The target is a LuxR-family transcriptional regulator from Paenibacillus larvae, or possibly one domain of it.

Target sequence: MYTTALFEKLSERETKLLCLLACGYNDKEIAHQLFISRRRVGEIISNLKQKLDVSTRVGLGIIAYHLHLIELQDMKRKSQMASENES

The site spans helices and loops, mainly in the target's first 34 residues and the stretch from 67 to 80. The binder is a nanobody, numbered sequentially along its chain rather than by an antibody scheme.

Starting nanobody: QVQLQESGGGLVQPGGSLRLSCAASGDINFGLAAGWYRQAPGHQRELVAVKRALQGPEYTESVKGRFTISRDNARKMVYLQMNSLKPEDTAVYYCNAESLRVTSPRADFEDYWGQGTQVTVSS

Every structure and binding effect here comes from computation, and nothing has been measured. Each candidate carries substitutions in the nanobody and is compared with the parent, the best design up to that point.

## Two loops at once

What does G31S/A107P/F109I do to the starting design? It makes a far poorer predicted binder, with no reliable bound structure. In the parent, CDR3 residues A107 and F109 rest on the target, the first on Y25 and the second on K16, C19 and L20, while G31 in CDR1 only grazes it. Isoleucine may cover that surface less well than a flat ring, but any of the three substitutions could be responsible.

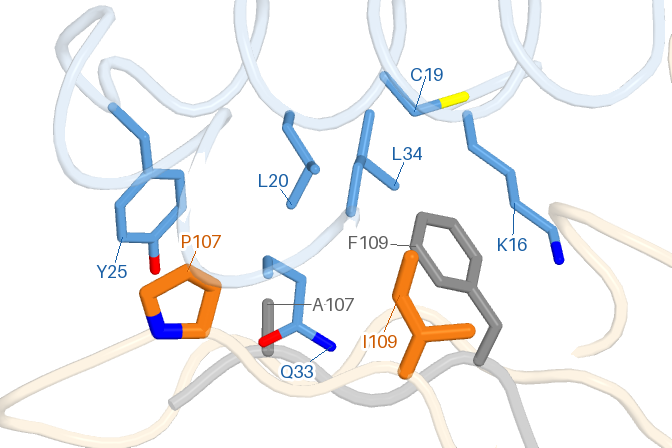
F109I and A107P near target K16, C19, L20 and Y25, with old side chains gray, new ones orange and target residues blue. Only one of the repeated predictions is pictured each time, with dashes for its possible hydrogen bonds; the text follows the consensus of the predictions, so the two can differ.

## Hydrophobic swaps in CDR3

How does L100Y/R106L/F109V fare? It ranks far worse, and its position on the target is uncertain. The parent's L100 lies lightly against target C19, L20 and C23, next to F109. Enlarging one side chain while shrinking the other may spoil their joint fit, even though both stay largely hydrophobic.

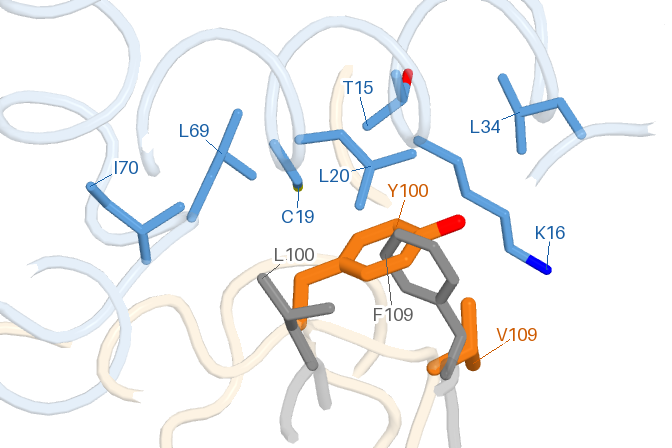
L100Y and F109V laid onto the parent's pose, near target C19, L20 and I70.

## Acids and a tryptophan

What comes of Q55W/R106E/F109D? The combination is expected to hurt badly, and no dependable complex emerges. Aspartate could in principle pair with target K16, but it cannot replace a ring's nonpolar contact with C19 and L20. The candidate also alters Q55, the CDR2 residue lying against target K9.

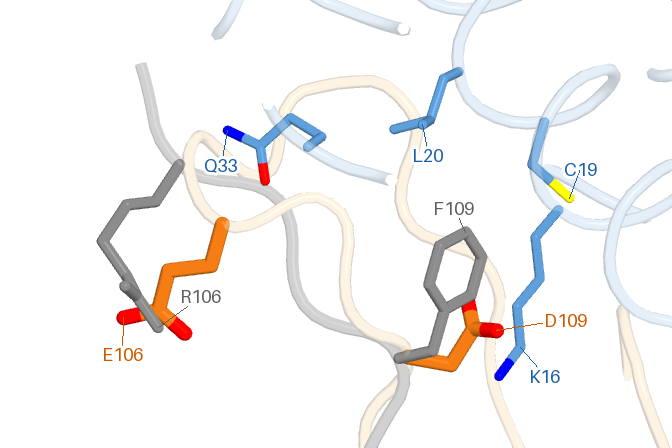
F109D and R106E laid onto the parent's pose, near target K16, C19, L20 and Q33.

## Redistributing bulk

Does L100G/R101Y/F109W change the ranking? It ranks much worse, without a settled binding mode. Glycine removes the leucine side chain beside target C19 and L20, and tryptophan may be too large for the space F109 occupies. The parent's R101 only brushes target D74, so its part is unclear.

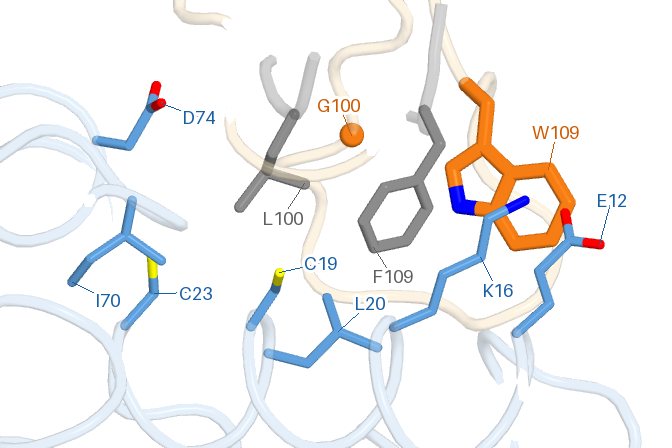
F109W and L100G laid onto the parent's pose, near target K16, C19, L20 and C23.

## Removing two charges

What is the effect of D27S/L100N/R101I? The result is a far poorer predicted binder that cannot be placed reliably. Serine removes the acid that pairs with target R77, and asparagine puts a polar amide beside nonpolar target residues. F109 is untouched, so keeping that ring is not enough by itself.

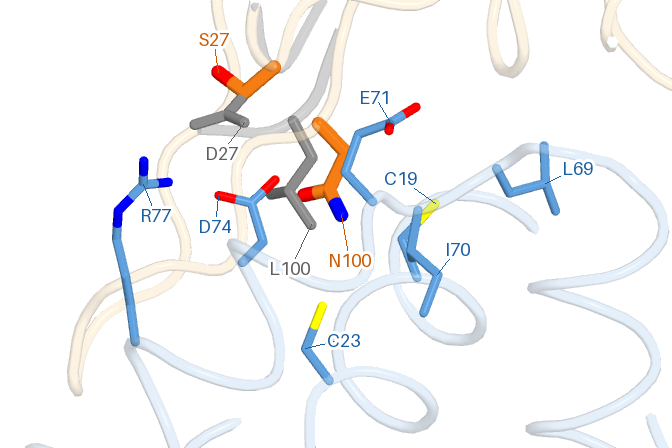
L100N and D27S laid onto the parent's pose, near target C19, C23, D74 and R77.

## One substitution per CDR

Where does D27Y/L54Y/V102K land? It ranks about level with the parent, which stays. Y27 exchanges the salt bridge to target R77 for contact with Q73. Y54 leaves the target's hydrophobic F7, L10 and L67 for S11, E12 and T15. K102 hydrogen-bonds to the target backbone at C23 and D74. Gains and losses may cancel.

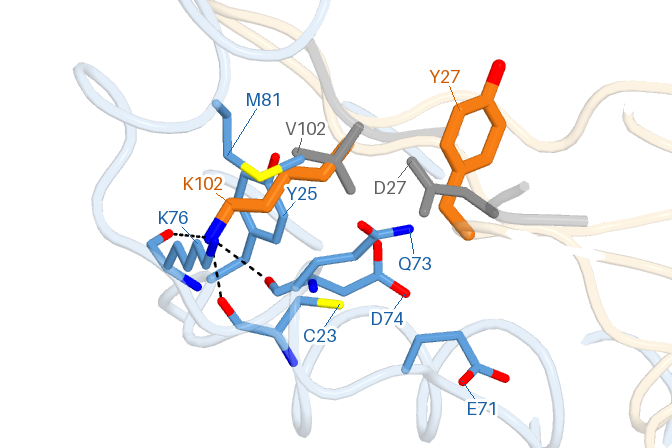
V102K and D27Y near target C23, Y25, Q73 and D74.

## Moving a phenylalanine

What happens with I28T/L54F/F109R? Predicted binding is far poorer, and the complex is too uncertain to read. The parent's I28 makes no lasting contact, whereas L54 and F109 both sit on hydrophobic parts of the target. Arginine at 109 would bring positive charge beside target K16, a plausible penalty that leaves the effect of L54F unknown.

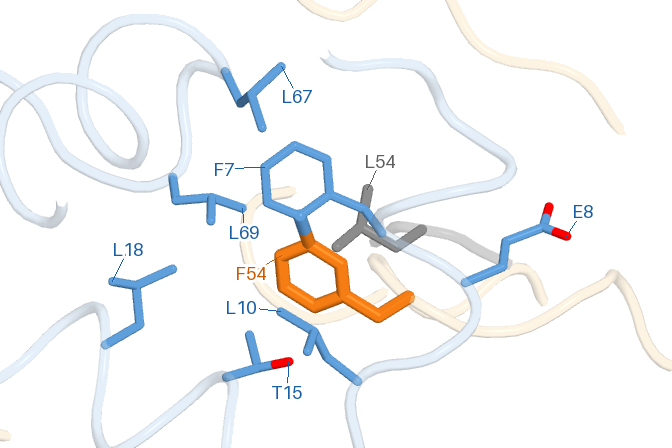
L54F near target F7, L10, T15, L67 and L69.

## A ring, an amide and a tyrosine

And what of L54F/V102N/D111Y? It ranks better and becomes the parent. F54 keeps leucine's contacts with target F7, L10 and L67 and adds T15 and L69, suggesting that the larger ring fills this hydrophobic patch more fully. N102 hydrogen-bonds to target Y25 and the backbone of D74, while Y111 has no steady partner. The credit cannot be divided among the three.

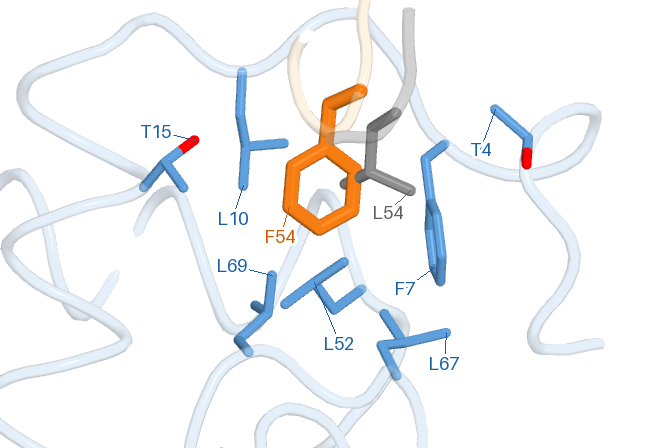
L54F among target F7, L10, T15, L67 and L69.

## Position 30 alone

Does F30I, in CDR1, matter? It is expected to help, and is carried forward. Neither side chain is in steady contact with the target, so direct contacts do not explain the gain. Neighbouring N29 now lies against target L69 and E71, which hints that isoleucine changes how the loop sits.

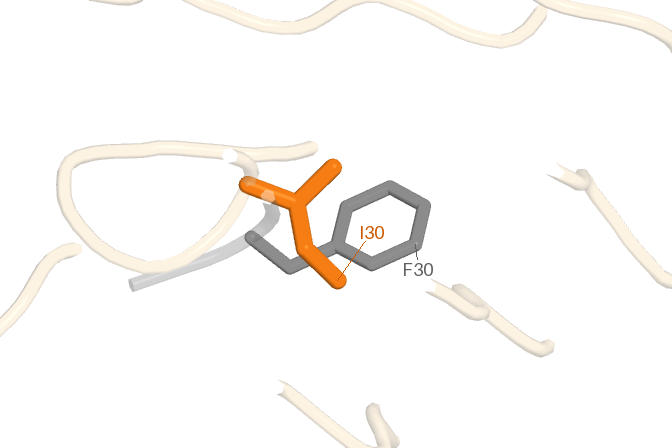
F30I, with no target residue close enough to be drawn.

## Smaller side chains

How does F54T/A107G/D108G compare? It ranks far below the parent. Threonine gains a hydrogen bond to the backbone of target L10 but loses the ring's contacts with F7, L18, L67 and L69. G107 gives up alanine's hold on target Y25 and Q33. Lost hydrophobic burial is a likely cost, and two glycines may also loosen CDR3.

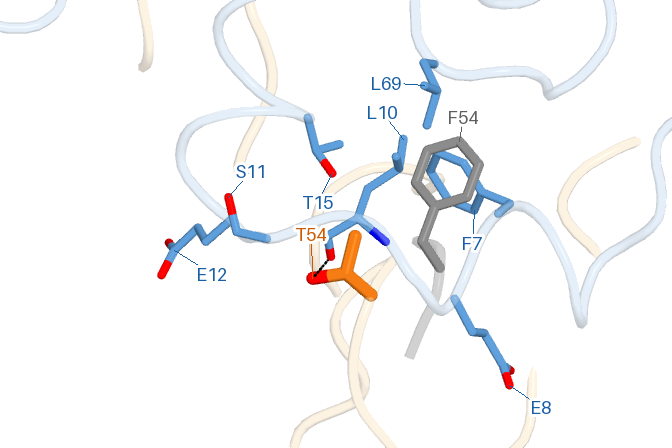
F54T near target F7, L10, S11, T15 and L69.

## Arginine in CDR1

What does N29R/G56V/S104G bring? This is a poorer predicted binder. R29 forms a salt bridge with target D74 but drops asparagine's hydrogen bonds to E71 and the H68 backbone. The bridge from framework K76 to target E71 also disappears. V56 and G104 hardly meet the target, so the new charge pair may simply not repay what is lost.

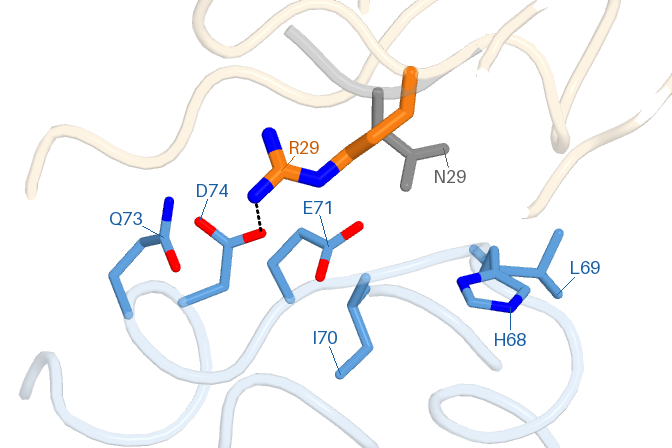
N29R near target H68, I70, E71 and D74.

## Serine, aspartate and proline

Is G26S/N102D/F109P any different from the parent? It is expected to hurt greatly, and yields no trustworthy bound arrangement. D102 would put an acid beside target D74, where asparagine is neutral. Proline removes the ring that covers target C19 and L20 and constrains the backbone. G26 is only at the fringe of the interface.

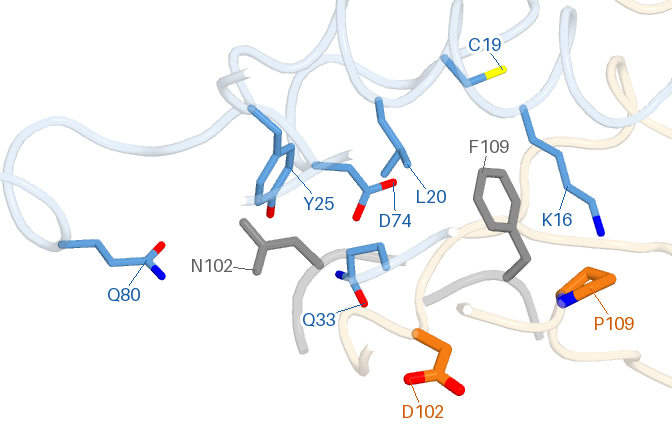
N102D and F109P laid onto the parent's pose, near target K16, C19, Y25 and D74.

## Relocating an acid

How does Q55R/E98Q/F109E rank? It ranks worse. The salt bridge to target K16 passes from E98 to E109, and Q98 has no steady contact. Position 109 no longer reaches target C19 or L20, while R55 stays peripheral. A charge pair seems an incomplete replacement for that nonpolar contact.

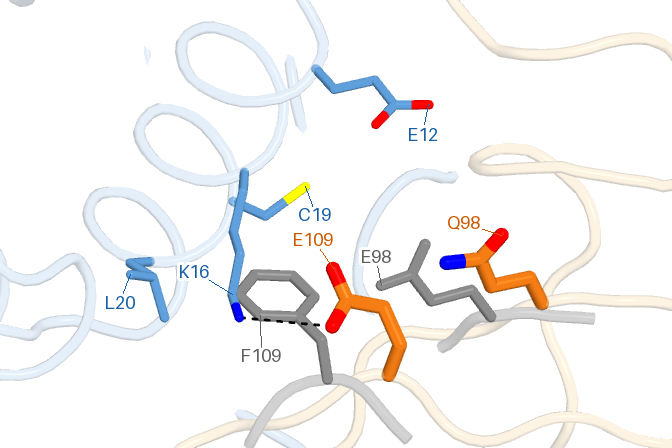
F109E and E98Q near target E12, K16, C19 and L20.

## One hydroxyl in CDR2

What does F54Y do by itself? It is expected to hurt. Tyrosine lies on target S11, E12 and T15, as it did in D27Y/L54Y/V102K, and abandons F7, L10, L18, L67 and L69. With no other substitution present, the loss belongs to this one. The hydrophobic patch probably has no room or partner for a hydroxyl.

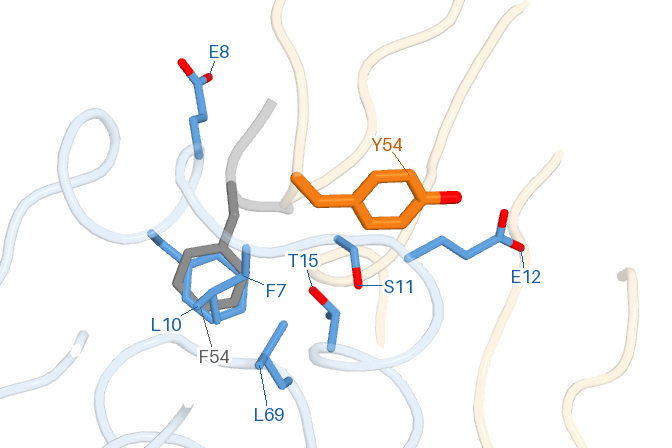
F54Y near target F7, L10, S11, E12 and T15.

## Glutamate, proline and histidine

What follows from D27E/A53P/F109H? The candidate ranks much worse. H109 keeps contact with target K16 but not C19 or L20, as might be expected of a smaller, more polar ring. P53 gains target L69, but its neighbour F54 loses L18. E27, like the aspartate before it, makes only glancing contact.

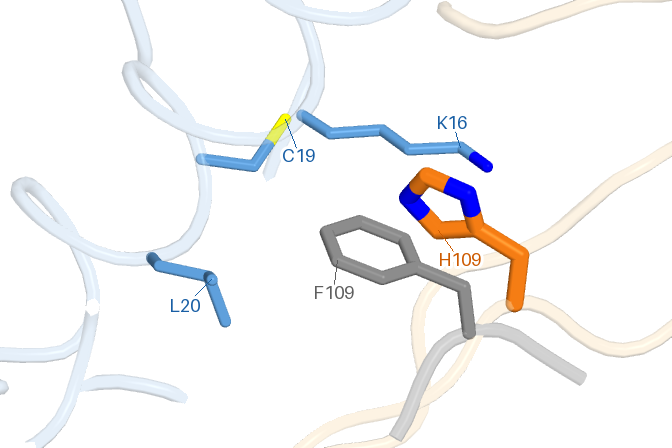
F109H beside target K16, C19 and L20.

## Two serines and a leucine

Where does G56S/R101L/A107S stand? It is a poorer predicted binder. S107 swaps alanine's close fit against target Y25 for a hydrogen bond, and R106 loses its bond to target Q33. S56 and L101 shed the faint contacts their predecessors had with target E8 and D74. These changes are small and single out no cause.

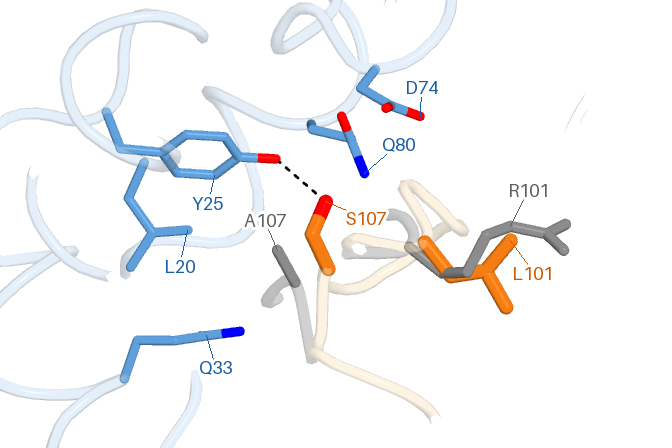
A107S and R101L near target Y25, Q33 and D74.

## Three larger side chains

How does A53V/L100R/F109Y turn out? It ranks far worse, with no credible placement on the target. The parent's L100 sits against target C19, L20, C23 and D74. Arginine might suit D74 but is a poor match for the other three, and Y109 adds a hydroxyl beside the same nonpolar surface.

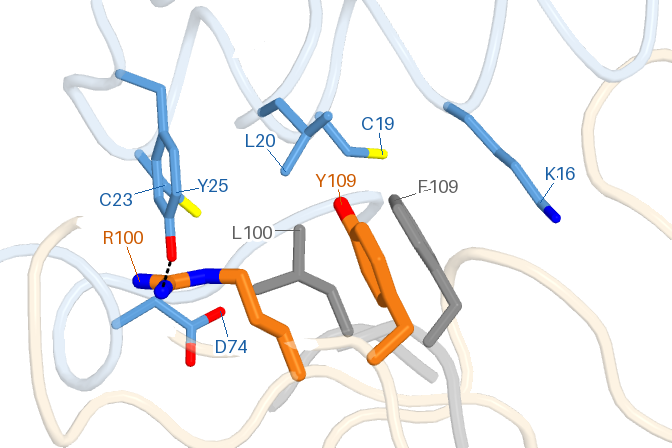
L100R and F109Y laid onto the parent's pose, near target C19, L20, C23 and D74.

## Proline in CDR1

What about N29P/G56R/S104G? It is a better predicted binder and becomes the parent. P29 nestles against target I70 and E71, and although asparagine's hydrogen bonds go, nearby G31 gains a backbone-to-backbone bond with target H68. The G104 backbone bonds to target Q80, while R56 only skims E8. Proline may hold CDR1 in a favorable shape. S104G also appears in the lower-ranked N29R/G56V/S104G, so the difference between those two lies at 29, 56 or both.

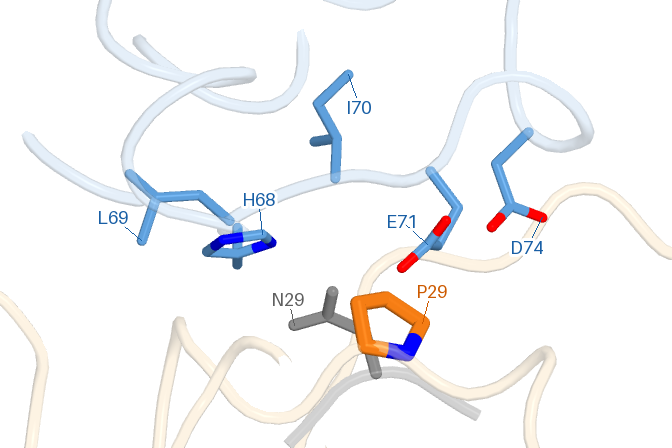
N29P near target H68, I70 and E71.

## A glutamine and two tyrosines

What does D27Q/R106Y/F109Y do? It is expected to hurt substantially, so the parent stays. Y109 touches target K16 but loses C19 and L20, again suggesting that polar groups fit poorly there. Y106 trades a hydrogen bond with target Q33 for contact with H32, and Q27 keeps the backbone bond to target Q73. The salt bridge from the nanobody's R52 to target E12 is also lost.

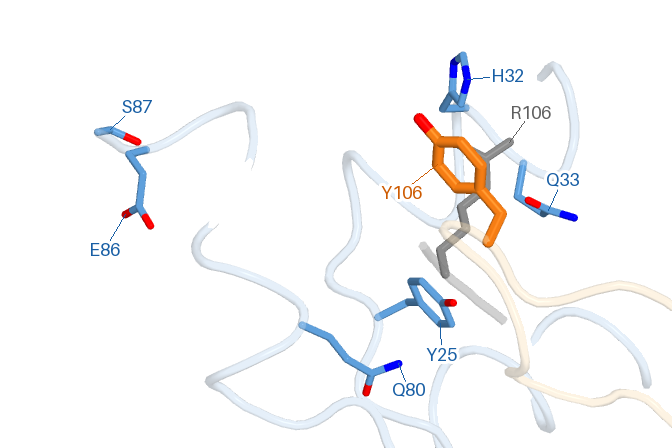
R106Y near target Y25, H32 and Q33.

## The resulting design

The best design carries N29P/F30I/L54F/G56R/V102N/S104G/D111Y. It ranks far better than the start, and its interface is predicted with confidence.

Final nanobody: QVQLQESGGGLVQPGGSLRLSCAASGDIPIGLAAGWYRQAPGHQRELVAVKRAFQRPEYTESVKGRFTISRDNARKMVYLQMNSLKPEDTAVYYCNAESLRNTGPRADFEYYWGQGTQVTVSS

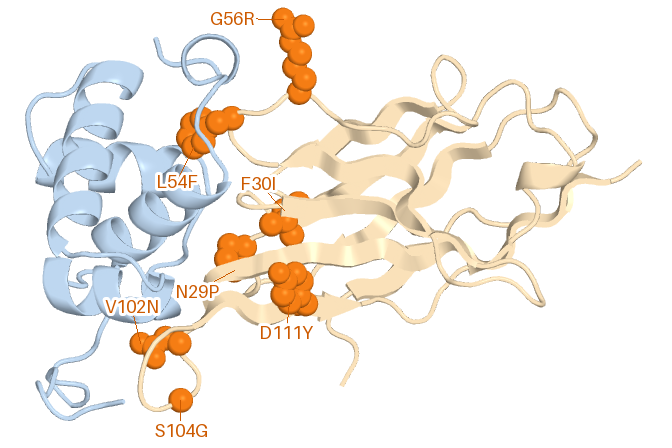
The whole final complex, with the target pale blue, the binder pale orange and side chains that differ from the start as orange spheres.

## What the target wants

The predictions favor nonpolar side chains on two hydrophobic patches. One, around target L10, L18, L67 and L69, suits phenylalanine at nanobody position 54, where even tyrosine is expected to hurt. The other, target C19, L20 and C23, is covered by the nanobody's L100 and F109. Every candidate that replaces either ranks worse, although neither is ever changed alone.

Around these patches, the best model pairs the nanobody's E98 with target K16, R52 with target E12, R101 with target D74 and framework K76 with target E71. A neutral asparagine at 102 bonds to the target near D74, and alanine at 107 fits against target Y25. In CDR1, isoleucine at 30 is favored despite making no steady contact, and proline at 29 belongs to a favored combination.

The predictions argue against charged, polar or much smaller side chains at 54, 100 and 109, and against giving up hydrophobic contact for a new hydrogen bond or salt bridge.